Shaping a minibinder against hagfish N-acetylneuraminate lyase

How does a small protein cover a surface that offers both backbone hydrogen bonds and greasy side chains, with charged groups scattered around them? That was the problem posed by the strands and helices of this site on N-acetylneuraminate lyase-like isoform X1, from Myxine glutinosa.

The target sequence was: MSHLVGQRYHSVSFRLFCVTDALVDFIQAVSLEAGSLPIIYYHIPVLSHLPFLASTILEAIGDKIPNFTGFKFSDMNLFDASLCMHKPGKRCSLYYGCDEQLLPGMLMGAQAAIGSTYNYFGSKNIEMLSLLQNGKLQDALNLQISLQKRISTISKTGITLPENKVVMSYISGLDMGSPRSPLTTCSASRISQLHTAIDSFQSV

The starting binder, 72 residues long, was: MSEQEKILNEVLEEAKRRGKVRAKVYPAEDGLAYLVADADPDGDGMSSLIVLKDADPEVVREAAEIVVFHPI

Backbone model:
């Protein structure tokens, strides 16, 4: 165990007195159990329903949690991400997690990104960032927009956890195996539907 | 081989020694790299990581360890 990650705050009410302080107290309690291991907070307000900016959390942490190193940052608020990454006198690792905004996230200063759509579109995202590094910003932007369309199309298929491995095997050529019980193997017609959706992106 | 690729491969080799990871490092031009991992091959989750060429080695290693050992 090395990092705090996840959705541990689903039941926390934003009406609690000192709500930011309560979250920091919780992170501090976890950090004591982690000893000297680094702590990463998974900032994903759309799922956690916690109303705090990551920069506000970082400020409230201050020096109280010496092994806190940063965020997995799954929020569209790039100004907030920038405040975290560029806070004077404080090192804050930020792993950008909104795949549809990878290009502007990297422009704001993110050095690394963690996301599930890179399972499908990793090579295209790499091509986009190579264009950016070579000064071809408009071409990089065109790829970002194309990738946003691909993400939207995959979302409309209602892809499930078992289907994620089917899609990844098709795109990558890796045999990812079948989903374990209780998840079932995809039907042949559903596999065909997913492959068709994936093939529709070949024109980019 | 880029420095990023070397670090990613080191994390993967440690994961393989622990016996629990199916993953692949994809090298790219310009020092970029990305990693796809199924850190729980009996599970349903997969994660991927992209790293810039100028990323600090500590950032690269930490991100790889999150994806490989603590998938999100």
């Amino acid at each position: 165990m090395s990092h705090l990650v996840g959705q541990r705050y689903h039941s926390v009410s934003f009406r609690l007195f000192c709500v930011t302080d309560a979250l920091v107290d919780f992170i501090q309690a976890v950090s004591l159990e982690a000893g000297s291991l680094p702590i990463i907070y998974y900032h994903i307000p759309v799922l956690s329903h916690l109303p705090f900016l990551a920069s506000t959390i970082l400020e409230a942490i201050g020096d109280k949690i010496p092994n806190f190193t940063g965020f997995k940052f799954s929020d569209m608020n790039l100004f907030d991400a920038s405040l975290c990454m560029h806070k004077p006198g404080k090192r804050c690792s930020l792993y950008y997690g909104c795949d549809e905004q990878l290009l502007p996230g990297m422009l704001m200063g993110a050095q690394a990104a963690i996301g599930s759509t890179y399972n499908y579109f990793g090579s295209k995202n790499i091509e986009m960032l190579s264009l950016l590094q070579n000064g071809k910003l408009q071409d990089a932007l065109n790829l970002q927009i194309s990738l946003q369309k691909r993400i939207s199309t995959i979302s409309k298929t209602g892809i499930t956890l078992p289907e994620n491995k089917v899609v990844m095997s098709y795109i990558s050529g890796l045999d990812m195996g079948s989903p374990r019980s209780p998840l079932t193997t995809c039907s042949a017609s559903r596999i065909s539907q997913l492959h068709t959706a994936i093939d529709s992106f070949q024109s980019v | 081989m880029s420095e990023q690729e070397k670090i990613l491969n080191e994390v993967l080799e440690e994961a393989k020694r622990r016996g629990k990871v199916r993953a692949k490092v994809y090298p790219a031009e310009d020092g970029l790299a990305y990693l796809v991992a199924d850190a729980d091959p009996d599970g349903d989750g997969m994660s991927s990581l992209i790293v810039l060429k100028d990323a600090d080695p500590e950032v690269v290693r930490e991100a790889a360890e999150i994806v490989v050992f603590h998938p999100i």

All structures and binding effects described here were predicted by computer, and none was measured. At the start, the binder's third strand paired with target A113 and G115, while its second helix lay against target I40, Y95 and I114. Each trial mutated the running best and was compared with it.

Trial 1 made D30A+H70N. In the binder's loops, D30 had hydrogen bonded to target S130, N134 and Q133, while H70 had no steady partner. The variant ranked lower. A30 only grazed target S130 and Q133, and N70 found no partner. The lost hydrogen bonds were a plausible cause, though the mutations were not separated.

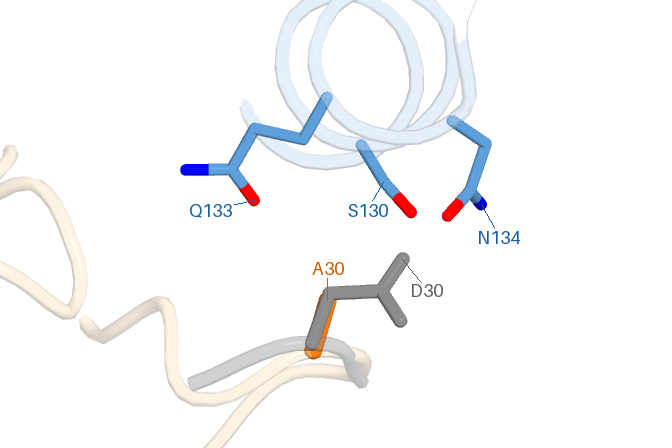
Binder D30A beside target S130, Q133 and N134, with the old side chain gray, the new one orange and target residues blue. Only one of the repeated predictions is pictured each time, with dashes for its possible hydrogen bonds; the description keeps to bonds found in a majority of the models.

Trial 2 paired two loop mutations, D40E+A55Y. D40 had brushed target K165 and R180, and A55 had rested on target Q111. The calculation strongly disfavored the pair. No reliable binding pose emerged, perhaps because tyrosine needed more room than alanine.

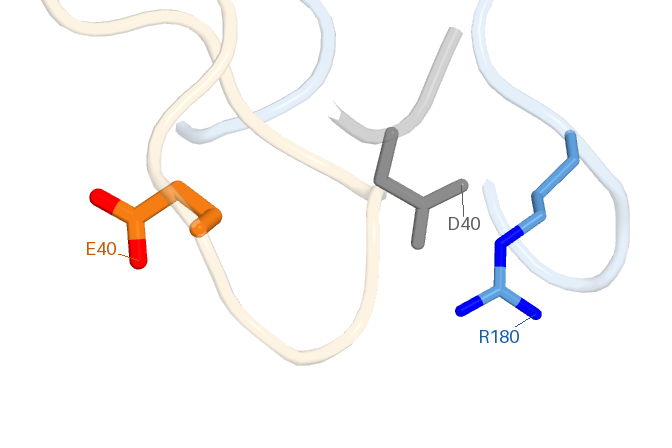
Binder D40E near target R180, with the variant laid onto the earlier design's pose.

Trial 3 made A55V alone, at that same contact with target Q111. It ranked far lower. The model could not place the binder confidently, suggesting that this loop had trouble accommodating even a modestly larger, branched side chain.

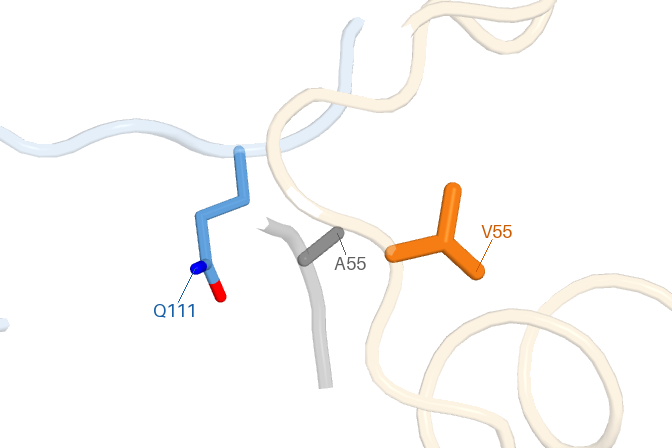
Binder A55V beside target Q111.

Trial 4 put S47V+L49M in the third strand. S47 had lightly touched target G115 and N119, and L49 had skimmed target A112 through I114. By the model, this variant was less likely to bind. V47 remained marginal and M49 reached target Y95 and I114, but the pose shifted. Binder E58 gained a salt bridge to target R91, while binder K24, D30 and Y34 lost contacts, apparently a poor exchange.

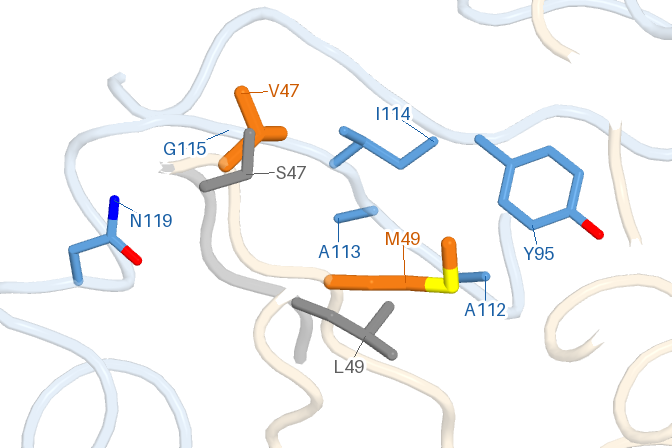
Binder S47V+L49M with target Y95, A112 through G115, and N119.

Trial 5 combined K24I+E62Q. K24, in the first strand, had leaned on target L174. E62, in the second helix, had touched target I40 and hydrogen bonded to target T69, S93 and Y95. The combination was heavily disfavored. Without a trustworthy pose, neither mutation could be singled out.

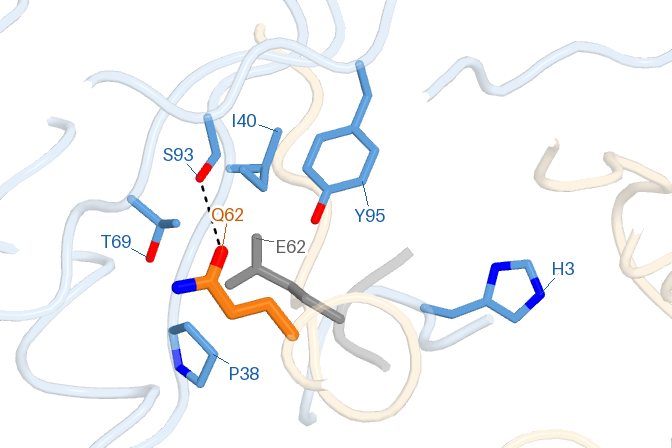
Binder E62Q among target P38, I40, T69, S93 and Y95.

Trial 6 made Y34R+E62L. Y34, in the second strand, had covered target G122, S123 and I126, with a hydrogen bond to the S123 backbone, and E62 still had its polar network. This design ranked higher and became the running best. R34 stayed against target G122 and I126, while L62 nestled among target P38, I40 and Y95. Burying a carboxylate is costly, so leucine may have suited this largely nonpolar patch despite the lost hydrogen bonds. The credit, however, belonged to the pair.

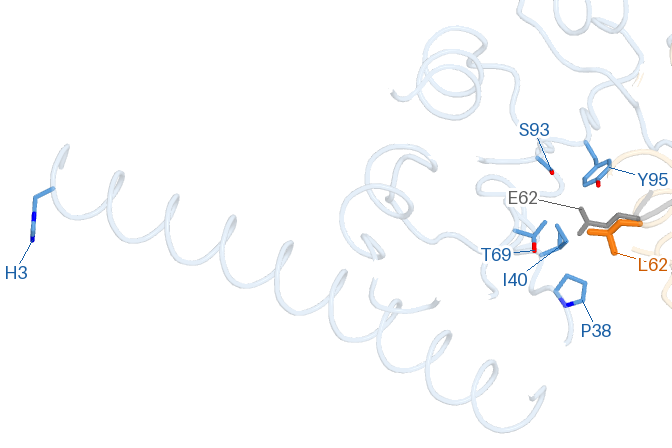
Binder E62L among target P38, I40, T69, S93 and Y95.

Trial 7 tested I50E+A55L. I50, in the third strand, had paired its backbone with target A113 and lain against target Y118, N125 and I126, while A55 touched target Q111. The variant ranked far lower, with no dependable pose. A charge in nonpolar surroundings could explain that, as could another enlargement at position 55.

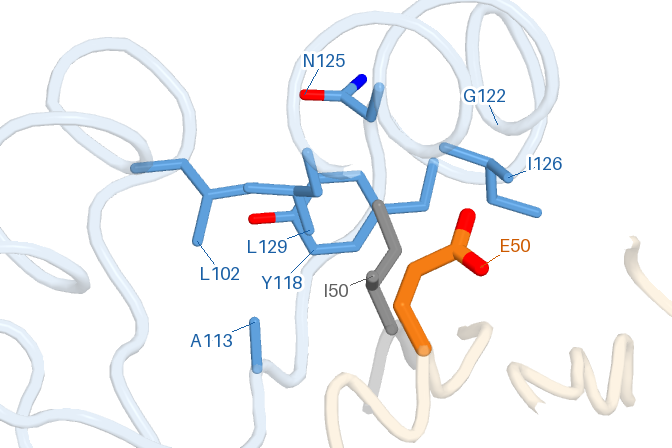
Binder I50E with target A113, Y118, N125 and I126.

Trial 8 made A63G, removing a methyl group that had met target Y95 from the second helix. The calculation favored it, and it was carried forward. G63 made a backbone hydrogen bond to target Y95, and binder M46 and S48 gained backbone bonds to target N119, although some other strand contacts were lost. Glycine usually costs a helix stability, but here it may have allowed a closer approach.

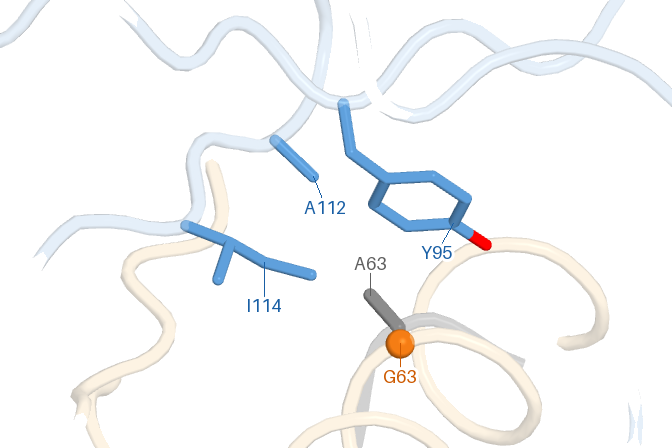
Binder A63G beside target Y95, A112 and I114.

Trial 9 introduced S47Y+D56Q. S47 had grazed target I114 through S116 and N119, and the loop backbone at D56 had hydrogen bonded to target Q111. By the model, binding became much less likely. No convincing pose remained. Tyrosine might have crowded the paired strands, but an effect of D56Q on the loop was also possible.

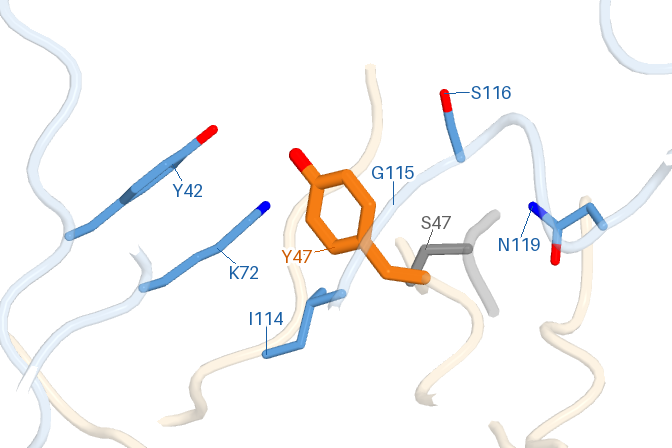
Binder S47Y near target I114, G115, S116 and N119.

Trial 10 reversed a charge in the second helix with E65R, where E65 had barely reached target R8. The ranking was about the same, and the running best stood. R65 held no steady contact, suggesting that charge mattered little there.

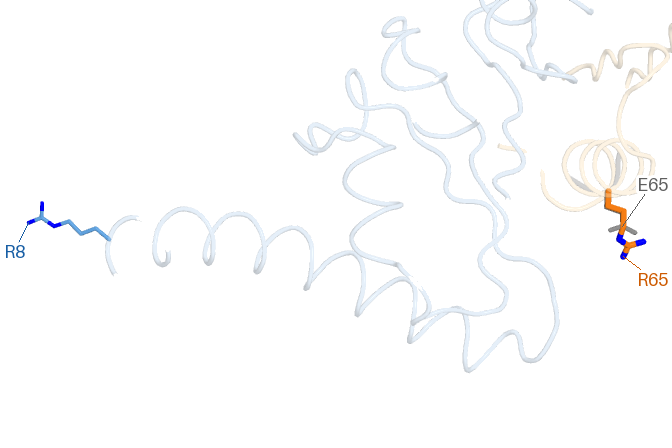
Binder E65R near target R8.

Trial 11 altered one loop with E29D+L32F. E29 had touched target I126, and L32 had sat among target I126, L129, S130 and Q133. The pair was disfavored. The shorter D29 lost its contact, F32 kept leucine's neighbors, and binder R22, K24 and D30 lost interactions. Either reduced reach or added bulk might have disturbed the fit.

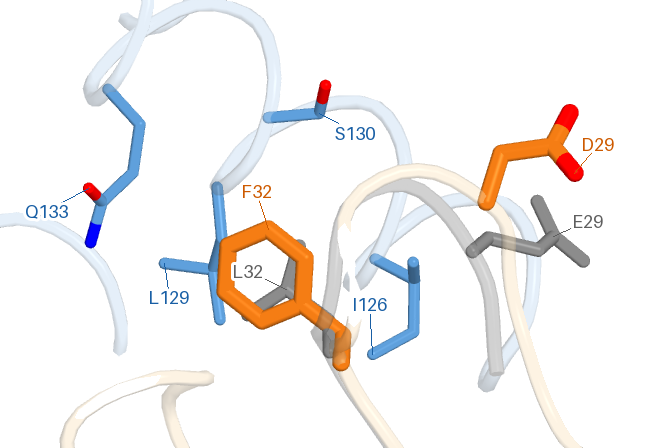
Binder E29D+L32F against target I126, L129, S130 and Q133.

Trial 12 revisited the faint contact with target R8 through E65L. The calculation showed no real preference, and E65 stayed. Like arginine, leucine found no lasting partner, consistent with a peripheral position.

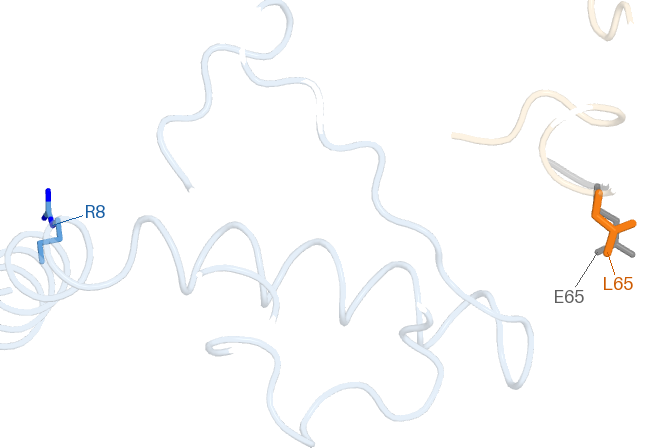
Binder E65L near target R8.

Trial 13 made the loop mutations Y26F+H70G. Y26 had skimmed target S172 and L174, while H70 now packed against target Y9 and bonded to it through the backbone. The variant ranked about level and was not kept. Neither new residue held a contact, and binder I72 moved from target Y42 and K72 to target L37. The tail's contacts seemed replaceable.

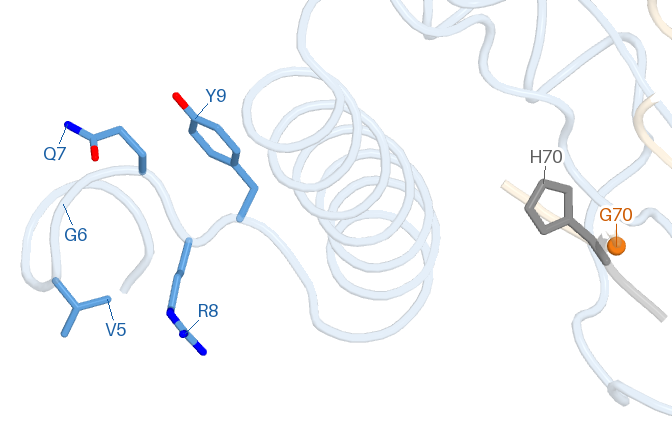
Binder H70G beside target V5 through Y9.

Trial 14 placed V59T in the second helix, where valine had packing and a backbone hydrogen bond with target Y95. Predicted binding hardly changed, so V59 remained. Threonine preserved both interactions and added a hydrogen bond to target S93, which perhaps only repaid the cost of taking its hydroxyl out of water.

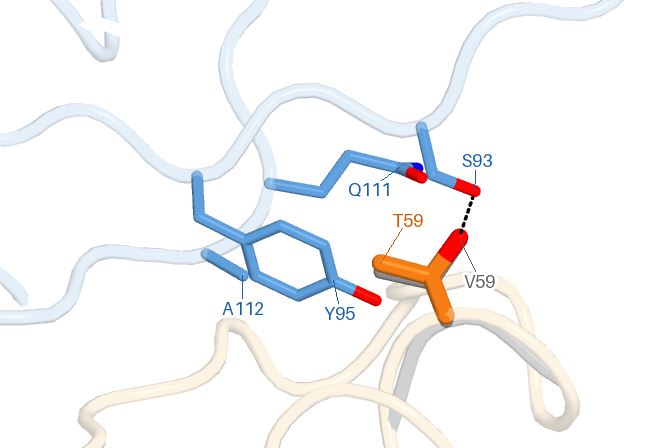
Binder V59T with target S93, Y95, Q111 and A112.

Trial 15 made R22Q in the first strand. R22 had rested on target M176, close to the like charge of target R180. The result was essentially a tie, leaving R22 in place. Glutamine kept the packing without the charge, so any repulsion had probably been mild.

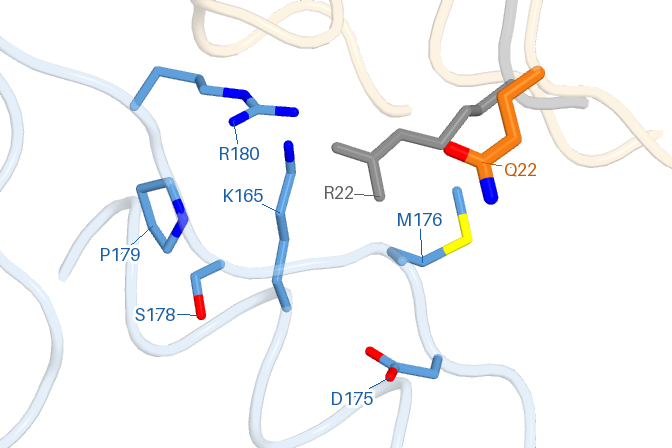
Binder R22Q near target M176 and R180.

Trial 16 tested V36M in the second strand, where valine had met target M168. It ranked about the same and was set aside. Methionine kept that contact and reached target N119, but binder R22, K24 and S48 lost interactions, possibly cancelling the gain.

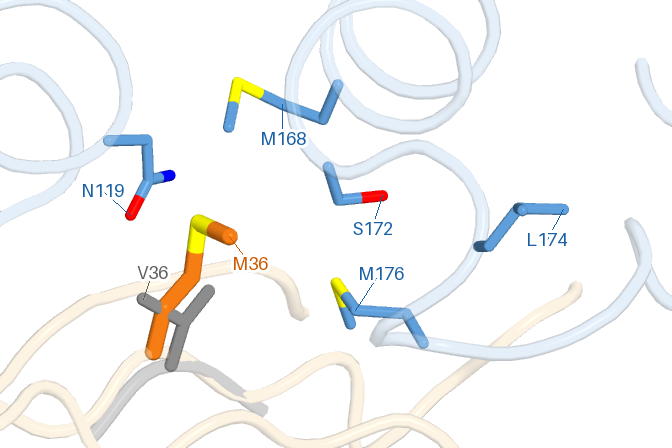
Binder V36M with target N119, M168, L174 and M176.

Trial 17 made K53R in a loop. K53 had touched target Q133 and bonded to it through the backbone. The model rated the two designs about equally, and lysine stayed. Arginine added a hydrogen bond to the backbone of target Q133, apparently worth little.

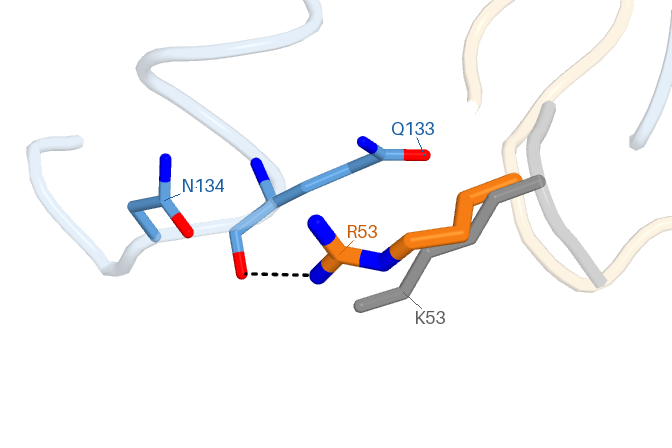
Binder K53R beside target Q133 and N134.

Trial 18 combined V36N+L62E, replacing side chains that had lain against target M168 and I40, respectively. The calculation strongly disfavored it and gave no reliable pose. Making two nonpolar contacts polar was the likely problem. The starting design had docked with E62, so that reversion could not simply take all the blame.

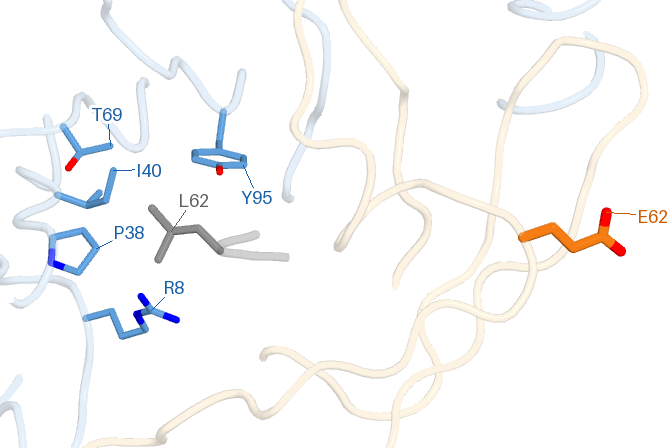
Binder L62E near target P38, I40, T69 and Y95, with the variant laid onto the earlier design's pose.

The overall best was the design from trial 8, carrying Y34R+E62L+A63G. It ranked far higher than the start, and its interface was predicted with confidence.

Its sequence was: MSEQEKILNEVLEEAKRRGKVRAKVYPAEDGLARLVADADPDGDGMSSLIVLKDADPEVVRLGAEIVVFHPI

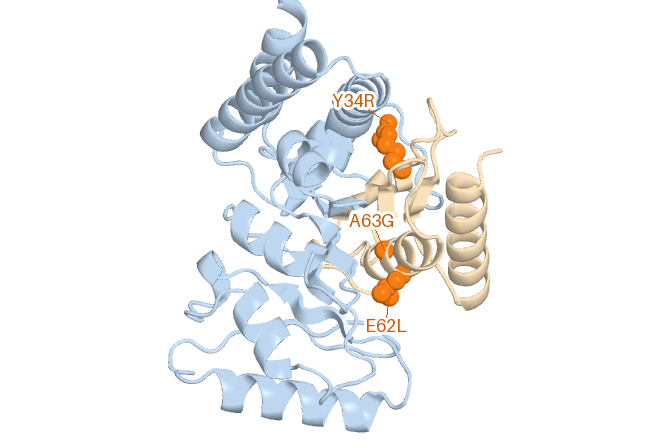
The whole final complex, with the target pale blue, the binder pale orange and side chains that differ from the start as orange spheres.

What, then, did this target want? The predictions favored a binder whose backbone at S48, I50 and L52 paired with target G115, A113 and Q111, flanked by nonpolar packing. Binder I50 met target Y118, binder V36 and M46 met target M168, and binder L32 and R34 covered target I126. In the second helix, the favored arrangement put leucine at 62 against target I40 and glycine at 63 against target Y95. Polar contacts came from binder D30, bonding to target S130 and N134, and binder D38, bridging to target K165.

The predictions argued against enlarging binder A55. More tentatively, because these mutations came in pairs, they argued against polar or charged side chains at binder positions 36, 50 and 62, extra bulk at 32 and 47, and removing the D30 carboxylate. Added hydrogen bonds at 53 and 59, or altered charges at 22 and 65, brought no clear predicted gain.